# Side-chain replacements in a minibinder against a DUF600 protein

The target was a DUF600 domain-containing protein from Microbacterium, possibly one domain of a longer chain. Its site spanned helices, a short stretch of strand and several loops, including the end of the chain. The binder was a 91-residue miniprotein.

Target sequence: MAASAEVEQEILRDLISKWISLGLEYISGTEGVRAIYIYAANEVPGSTYVGIAFEKDGEIQYPARARGGGSQATNLSAHLIKLLFEDLAEARHSFEETGVPPPTEYRVYFEIGTRKLDVQLSREIIYRGTGKAPSVDGFTLWLGDRAPKL

Starting binder: MILFDGAPPIEIEPVDPDDPSRYRVQLGDEPPIEVSAVRAAILIVVAEALYHGDVEDVDDVNDPWLDDDPDAYRFLRQAQRAYRRARRRRR

Computed backbone of the complex, before any changes:
């Protein structure tokens, strides 16, 4: 139990730090960004979602809008999403190697100026059997009216 | 359902709700396509960009998997046409 909990914490720490580093790199040089929000769902093997949003000028925004839009921001945000998914897949592989079950839901808040980190993890089933998709519903379930809008 | 004002909505739902590894993505009344979760997420990013005019043409999206997924490419071309029509009506 203690060794399993230590392994779990190491995997999660590595995953979350990689996600935050990607977000920080993506938004580097953009003024007015206060915080990073990362939502992930992983309820069954092969079923994953990772999304990221930025609080800029009091509004939580999807990555391309946070950088001011345009085709470059669009291409960079698509690439960012791929990398976030890859990090989750790597972490899931690590959980499988150790036999430790991964969380099914991640809600990660990182405040840039203070470096305050808030991580809420769950192993509940939210999407399986419901027809909902985390890509559509995830941020809204977490953030309500403050959720980023497309 | 993703709603864009004055334009066809995007529906996203798992192909199998009990094992959601694949997603059905549908633009308005067009035939749906089936994609992985990561590709569904990227389609949303590109569709948003096309809707807002941040990307003028889907061919300006430099993403190699679109070269290998004709259904995803067709989906985005259909979105492009619909969103251009919606922008013209607003002007």
């Amino acid at each position: 139990m203690a060794a399993s909990a230590e392994v779990e914490q190491e995997i999660l720490r590595d995953l979350i730090s990689k996600w935050i580093s990607l977000g920080l790199e993506y938004i580097s040089g953009t003024e007015g960004v206060r915080a990073i929000y990362i939502y992930a769902a992983n309820e069954v093997p092969g079923s994953t979602y990772v999304g990221i949003a930025f609080e800029k000028d009091g509004e939580i925004q999807y990555p391309a809008r946070a950088r001011g839009g345009g085709s470059q921001a669009t291409n960079l945000s698509a690439h960012l999403i791929k990398l976030l998914f890859e990090d989750l897949a790597e972490a899931r592989h690590s959980f499988e190697e150790t036999g430790v079950p991964p969380p099914t839901e991640y809600r990660v808040y990182f405040e840039i100026g203070t470096r305050k980190l808030d991580v809420q993890l769950s192993r509940e089933i939210i999407y399986r059997g419901t027809g909902k998709a985390p890509s559509v519903d995830g941020f809204t379930l977490w953030l309500g009216d403050r959720a980023p809008k497309l | 359902m993703i709603l864009f004002d004055g334009a066809p909505p995007i529906e996203i739902e798992p192909v199998d709700p009990d094992d959601p590894s694949r997603y059905r993505v549908q633009l308005g009344d067009e035939p749906p396509i089936e994609v992985s979760a990561v590709r569904a997420a990227i389609l949303i990013v590109v569709a948003e960009a096309l809707y807002h005019g941040d990307v003028e043409d889907v061919d300006d999206v430099n993403d190699p998997w679109l070269d290998d997924d004709p259904d995803a490419y067709r989906f985005l071309r259909q979105a492009q046409r619909a969103y251009r029509r919606a922008r013209r009506r607003r002007r």

All structures and rankings below were computed, so they are predictions of binding rather than measurements. Each candidate was made by replacing binder residues in the best design so far and was compared with that design.

## 1. Tyr23Arg/Ala37Leu/Ala41Asp

Tyr23Arg/Ala37Leu/Ala41Asp ranked far worse than the starting design. No reliable bound arrangement was predicted. Previously, Tyr23 in the binder's second strand had rested on target Ala133, while in its first helix Ala37 had grazed target Thr48 and Phe85, and Ala41 had fitted against target Tyr49 and Phe85. A charge beside those rings was plausibly costly, though it was not tested alone.

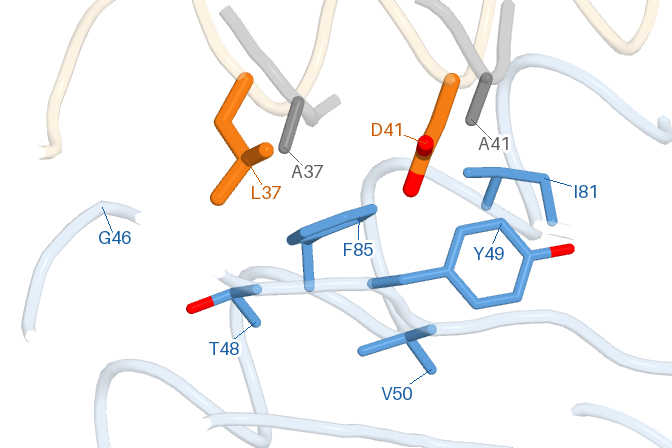
Ala41Asp and Ala37Leu near target Thr48, Tyr49 and Phe85, with old side chains gray, new ones orange and target residues blue. Dashes in these pictures mark polar contacts in a single prediction; the text goes by what most predictions agree on, which may be fewer bonds.

## 2. Phe4Tyr/Asp19Ser/Val55Phe

With Phe4Tyr/Asp19Ser/Val55Phe, all in loops, the design ranked far worse. Tyr4 still lay against target Leu150, and Phe55 kept valine's contacts with target Ser71 and Thr74. Ser19 lost only a faint touch on target Val44 and Pro45. Such small differences did not explain the drop.

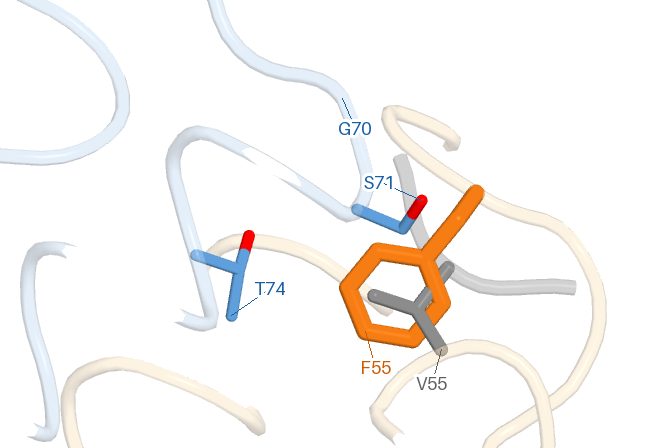
Val55Phe beside target Gly70, Ser71 and Thr74.

## 3. Tyr23Trp/Val46Ser/Glu48Arg

Tyr23Trp/Val46Ser/Glu48Arg ranked about the same and was not retained. The larger ring at 23 met target Ser47 instead of Ala133, and binder Pro14 and Pro17 lost target Gly131 and Gly129. In the first helix, Ser46 gave up a marginal contact with target Thr74, whereas Arg48 kept target Leu150 and added Tyr62. Gains and losses may have cancelled.

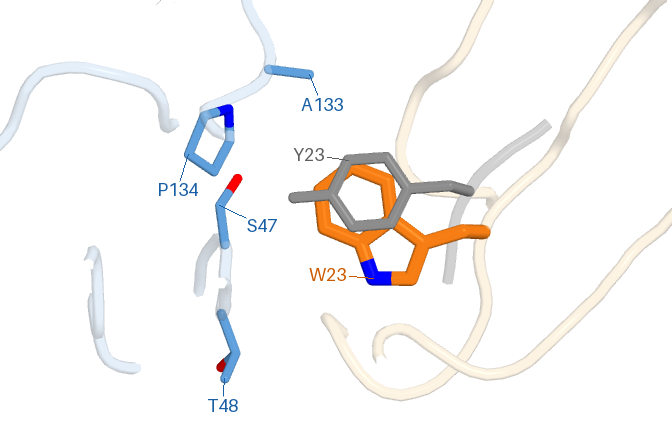
Tyr23Trp near target Ser47, Ala133 and Pro134.

## 4. Val38Ala/Val46Ile/Asp63Ser

The candidate carrying Val38Ala/Val46Ile/Asp63Ser ranked worse. Ala38, in the first helix, still met target Phe85 but had less nonpolar surface to offer, and Ile46 only brushed target Thr74, as valine had. The loop replacement Asp63Ser removed a salt bridge to target Lys82. Either the smaller side chain or the lost charge could have contributed.

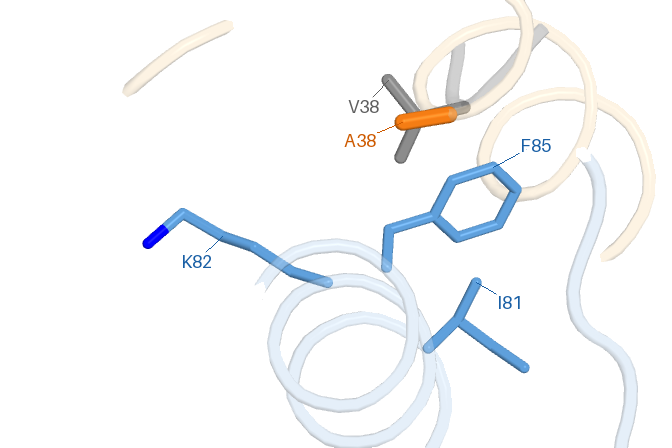
Val38Ala beside target Ile81, Lys82 and Phe85.

## 5. Glu13Arg/Pro20Gly/Val61Gln

Glu13Arg/Pro20Gly/Val61Gln ranked better and became the best design so far. Arg13, in the first strand, turned a faint contact with target Gly131 into a hydrogen bond to its backbone. Where loop residue Val61 had grazed target Asn75, the glutamine amide bonded to target Ser71 and Asn75, and the residue also lay against Thr74.

These polar contacts may have outweighed the loss of position 20's backbone hydrogen bond to target Ser47. Binder Asp63 also lost its salt bridge to target Lys82, which was evidently dispensable here.

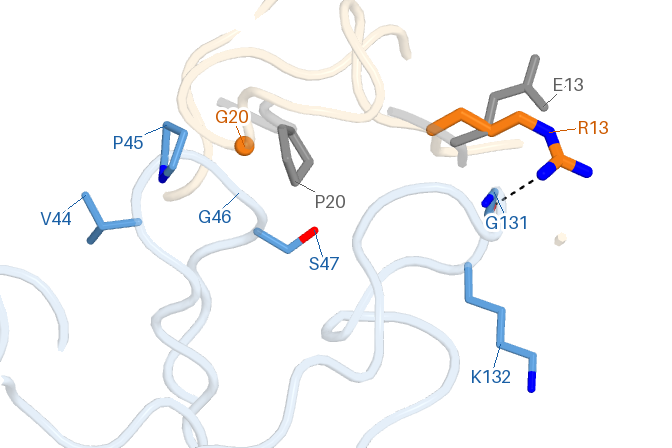
Pro20Gly and Glu13Arg with target Gly46, Ser47, Gly131 and Lys132.

## 6. Ile12Met

On its own, Ile12Met ranked far worse. Both side chains contacted target Val136 from the first strand, but contacts shifted elsewhere: binder Ala37 left target Thr48, and binder Asp54 lost target Gly70 and Ser71. Isoleucine is branched near the backbone and suits strands, so the longer, more flexible methionine may have seated this edge of the binder less well.

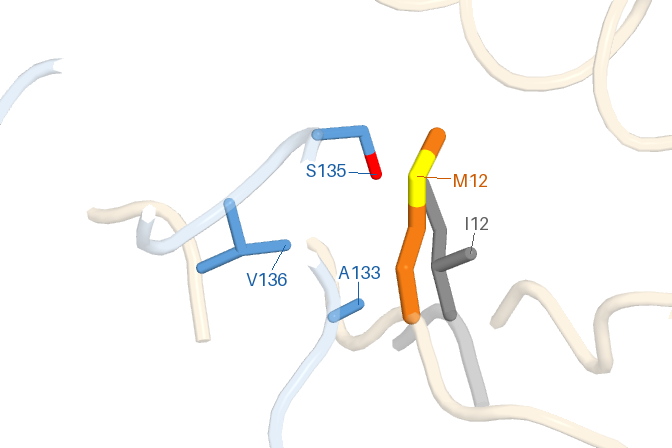
Ile12Met near target Ala133, Ser135 and Val136.

## 7. Ile2Arg/Val38Arg/Glu48Leu

The combination Ile2Arg/Val38Arg/Glu48Leu ranked far worse. Arg38 kept target Phe85, reached Lys82 and formed a salt bridge with Glu86, while Leu48 added target Tyr62 to Leu150. However, Arg2 in the opening loop hardly reached target Leu150, which isoleucine had rested on, and binder Ile12 lost target Val136. The new salt bridge apparently could not offset disturbed nonpolar packing.

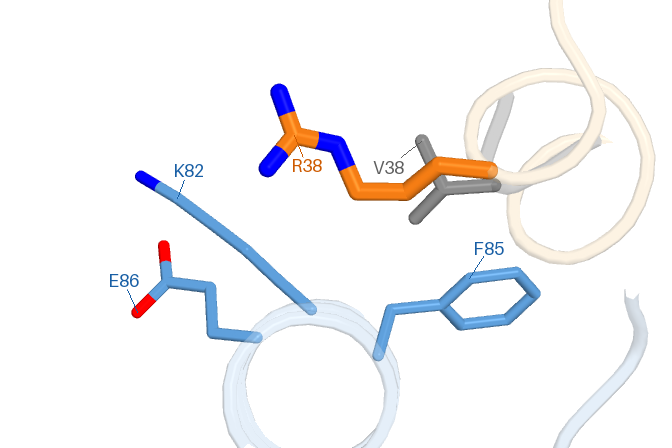
Val38Arg with target Lys82, Phe85 and Glu86.

## 8. Ala37Val/Ala49Ser/Asp54Glu

Ala37Val/Ala49Ser/Asp54Glu produced a design that ranked far worse. Val37 leaned on target Phe85 instead of Thr48, and Ser49 added a hydrogen bond to its existing contact with target Thr74. The longer Glu54 bonded to the backbone of target Gly70, replacing a backbone pairing with Ser71. The first helix may have had little room at its alanines, but the cause remained unresolved.

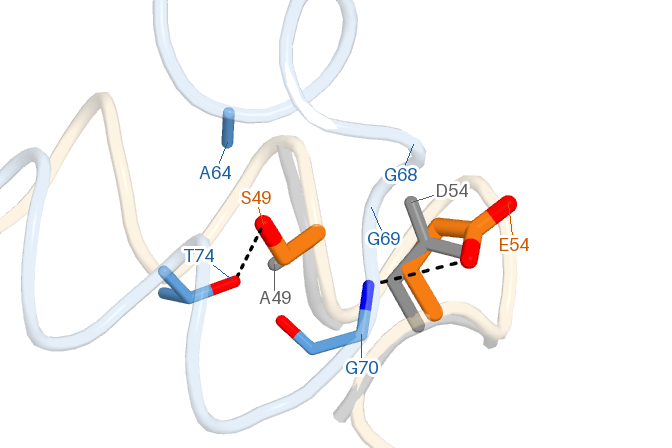
Asp54Glu and Ala49Ser near target Gly69, Gly70 and Thr74.

## 9. Ile12Thr/Pro17Leu/Ile44His

After Ile12Thr/Pro17Leu/Ile44His, the design ranked worse. The smaller, polar Thr12 lost target Val136, and His44 in the first helix lost isoleucine's contact with target Leu150. Loop residue Leu17 lay on target Gly131 without proline's backbone hydrogen bond to Gly129. Each replacement gave up an established contact, so the cost may have been shared.

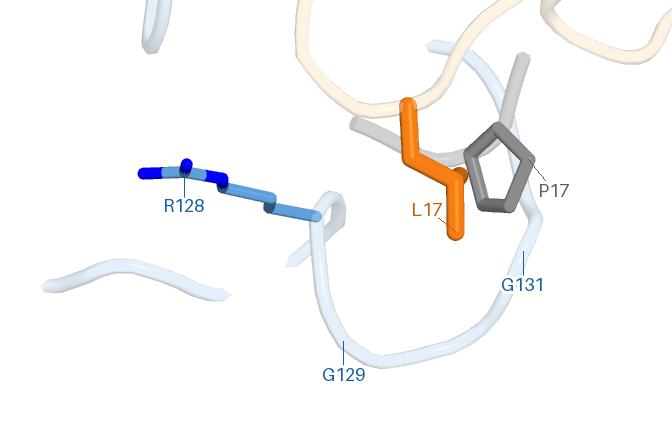
Pro17Leu beside target Arg128, Gly129 and Gly131.

## 10. Glu48Arg

Glu48Arg alone ranked better and was carried forward. Glutamate had contacted target Leu150, whereas arginine spanned both Leu150 and Tyr62, and binder His52 gained a hydrogen bond to the Leu150 backbone. Binder Phe4 regained that leucine as Ile2 and Ile44 left it.

Leu48 had also reached Tyr62, but arginine combined length with a positive charge, which may have suited the target's nearby C-terminus. The result suggested that the other replacements in candidate 3 had masked a benefit.

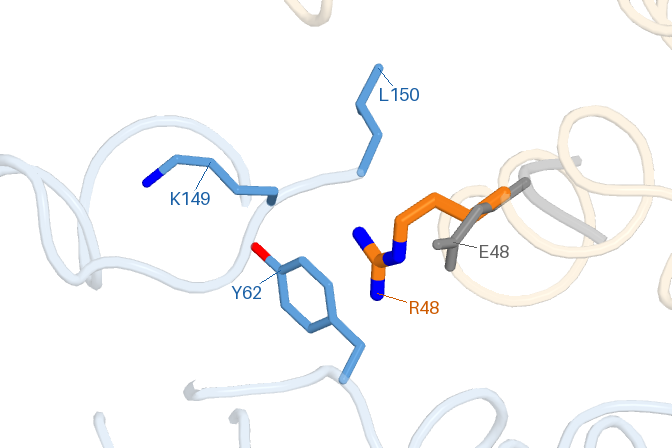
Glu48Arg with target Tyr62, Lys149 and Leu150.

## 11. Ile12Glu/Asp18Leu/Asp54Asn

Ile12Glu/Asp18Leu/Asp54Asn ranked far worse. The complex could not be modelled with confidence, so the new contacts were unknown. Ile12 had rested on target Val136, loop residue Asp18 had skimmed target Pro45, Arg128 and Gly129, and Asp54 had lain along target Gly69 to Ser71. Given the sensitivity of position 12, a charge there was a reasonable suspect.

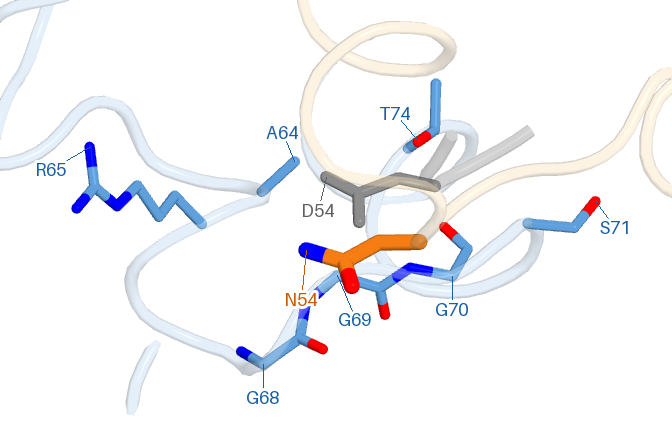
Asp54Asn, laid onto the earlier design's pose, near target Gly69, Gly70 and Ser71.

## 12. His52Arg

His52Arg ranked about level with the best design so far and was set aside. In the first helix, histidine had packed against target Leu150 and bonded to its backbone, while arginine only grazed target Ala64, Arg65 and Leu150. That hydrogen bond therefore seemed a minor part of the benefit of Glu48Arg.

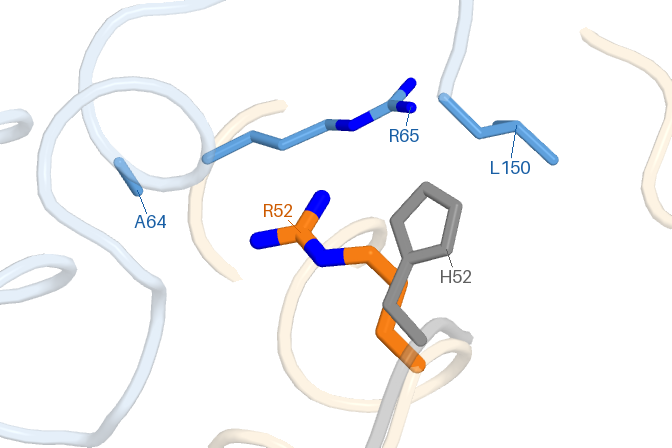
His52Arg near target Ala64, Arg65 and Leu150.

## 13. Met1Ile/Phe4Tyr/Asp60Leu

The loop replacements Met1Ile/Phe4Tyr/Asp60Leu together ranked far worse. Position 1 still just brushed target Val136, and Tyr4 stayed on target Leu150. Leu60 lost a slight contact with target Ser71, and neighbouring binder Gln61 lost its hydrogen bonds to target Ser71 and Asn75. The loop may have shifted, or the added hydroxyl at 4 may have suited its nonpolar partner poorly.

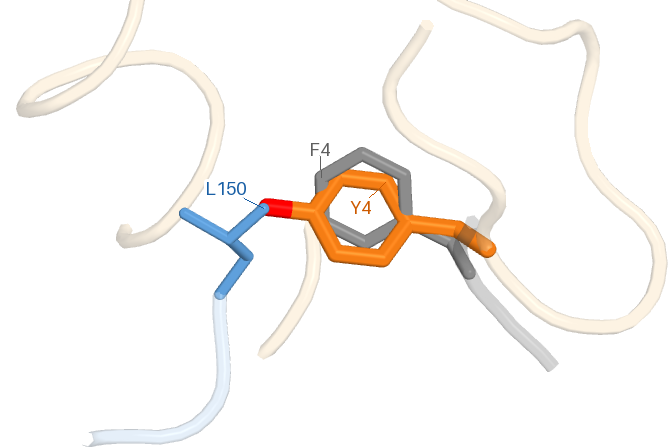
Phe4Tyr beside target Leu150.

## 14. Val38Leu/Asp59Pro/Trp65Tyr

Val38Leu/Asp59Pro/Trp65Tyr ranked better, and all three replacements were kept. Leu38 remained on target Phe85, while loop positions 59 and 65, previously without stable contacts, joined the interface. Pro59 rested on target Thr74, and Tyr65 lay along target Asn75, Ala78, His79 and Lys82, hydrogen bonding to His79.

Binder Val45 also gained target Ser77 and Ile81, although Asp54 left the target's Gly69 to Ser71 stretch. Broader coverage of the target helix probably accounted for the gain, which could not be assigned to one replacement.

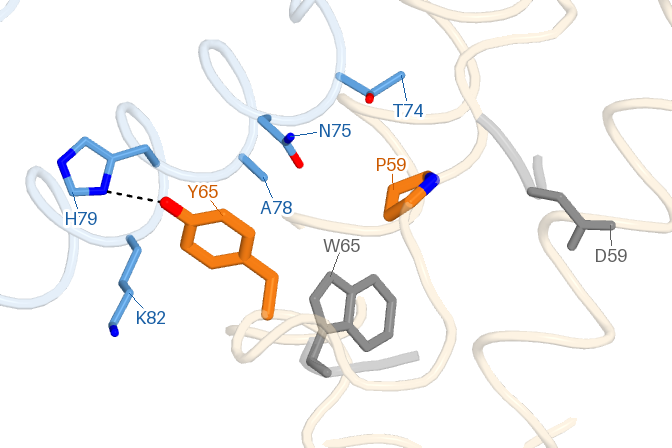
Trp65Tyr and Asp59Pro with target Thr74, Asn75, Ala78, His79 and Lys82.

## 15. Phe4Tyr/Arg13Glu/Tyr65Gln

With Phe4Tyr/Arg13Glu/Tyr65Gln, the design ranked far worse. Tyr4 kept target Leu150, and Glu13 lost what had become only a light contact with target Gly131. Gln65 scarcely reached target His79 and Lys82, giving up the ring's broad packing and hydrogen bond. That was the clearest structural loss, but Phe4Tyr had also accompanied large drops in candidates 2 and 13.

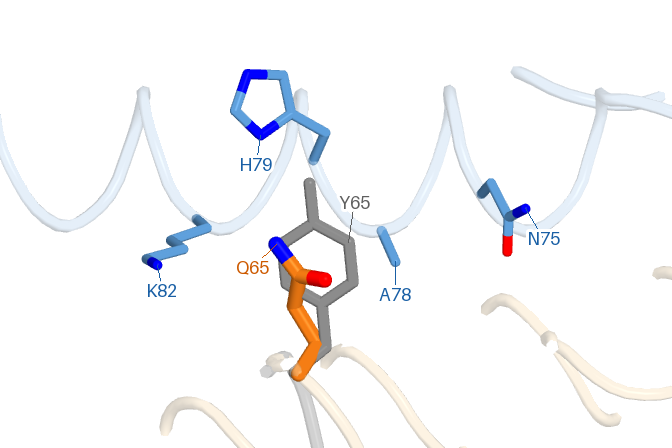
Tyr65Gln beside target Asn75, Ala78, His79 and Lys82.

## 16. Met1Val/Ile12Glu/Leu38Phe

Met1Val/Ile12Glu/Leu38Phe ranked far worse. Position 1 stayed peripheral, and Glu12 traded packing on target Val136 for a hydrogen bond to Ser135. The bulkier Phe38 touched target Lys82 as well as Phe85, while binder Asp57 lost its bonds to the backbone of target Ala73 and Thr74. The result was consistent with a need for isoleucine at 12, though crowding at 38 was also possible.

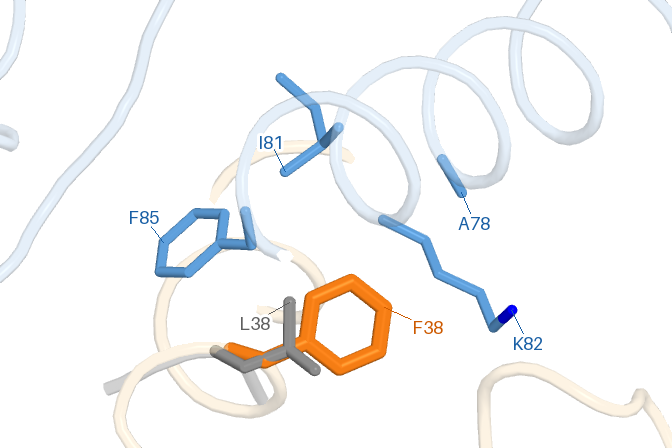
Leu38Phe near target Ile81, Lys82 and Phe85.

## 17. Arg48Asn/Tyr51Phe/Asp57Ile

The candidate with Arg48Asn/Tyr51Phe/Asp57Ile ranked far worse. The shorter Asn48 kept target Tyr62 and bonded to the Lys149 backbone but lost Leu150, on which position 51 of the first helix still rested. Loop residue Asp57 had hydrogen bonded to target Ala73 and Thr74, whereas isoleucine, lacking side-chain acceptors, only grazed Thr74. The losses at 48 and 57 probably both mattered.

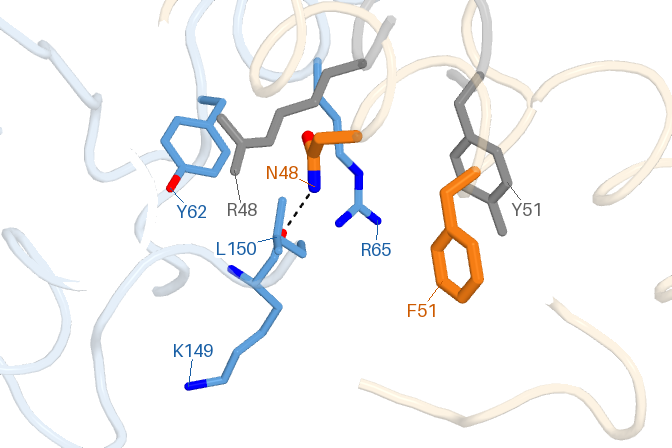
Arg48Asn and Tyr51Phe with target Tyr62, Lys149 and Leu150.

## The final design and the target's preferences

The best design overall was candidate 14, carrying Glu13Arg/Pro20Gly/Val38Leu/Glu48Arg/Asp59Pro/Val61Gln/Trp65Tyr. It ranked far better than the start, and its interface was predicted with confidence.

Final binder: MILFDGAPPIEIRPVDPDDGSRYRVQLGDEPPIEVSALRAAILIVVARALYHGDVEDVPDQNDPYLDDDPDAYRFLRQAQRAYRRARRRRR

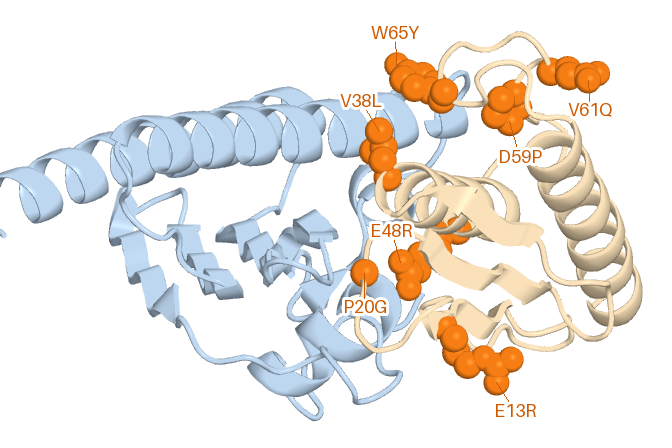
The final complex, with the target pale blue, the binder pale orange and side chains that differ from the start as orange spheres.

The predictions favored nonpolar packing from the binder's first helix, with a mid-sized side chain at 38 on target Phe85, alanine at 41 against target Tyr49 and Phe85, and Val45 on target Ser77 and Ile81. Around target Thr74 they favored small Ala49, Pro59 and a hydrogen-bond acceptor such as Asp57, with tyrosine at 65 extending along the same target helix. Target Leu150 was best served by arginine at 48, supported by the rings of binder Phe4 and Tyr51, and target Val136 by isoleucine at 12.

Only the preferences at 12 and 48 rested on single replacements, so the others were more tentative. The predictions argued against replacing Ile12, adding charge at 38 or 41, adding a hydroxyl at 4, and trading close nonpolar packing for an isolated hydrogen bond or salt bridge.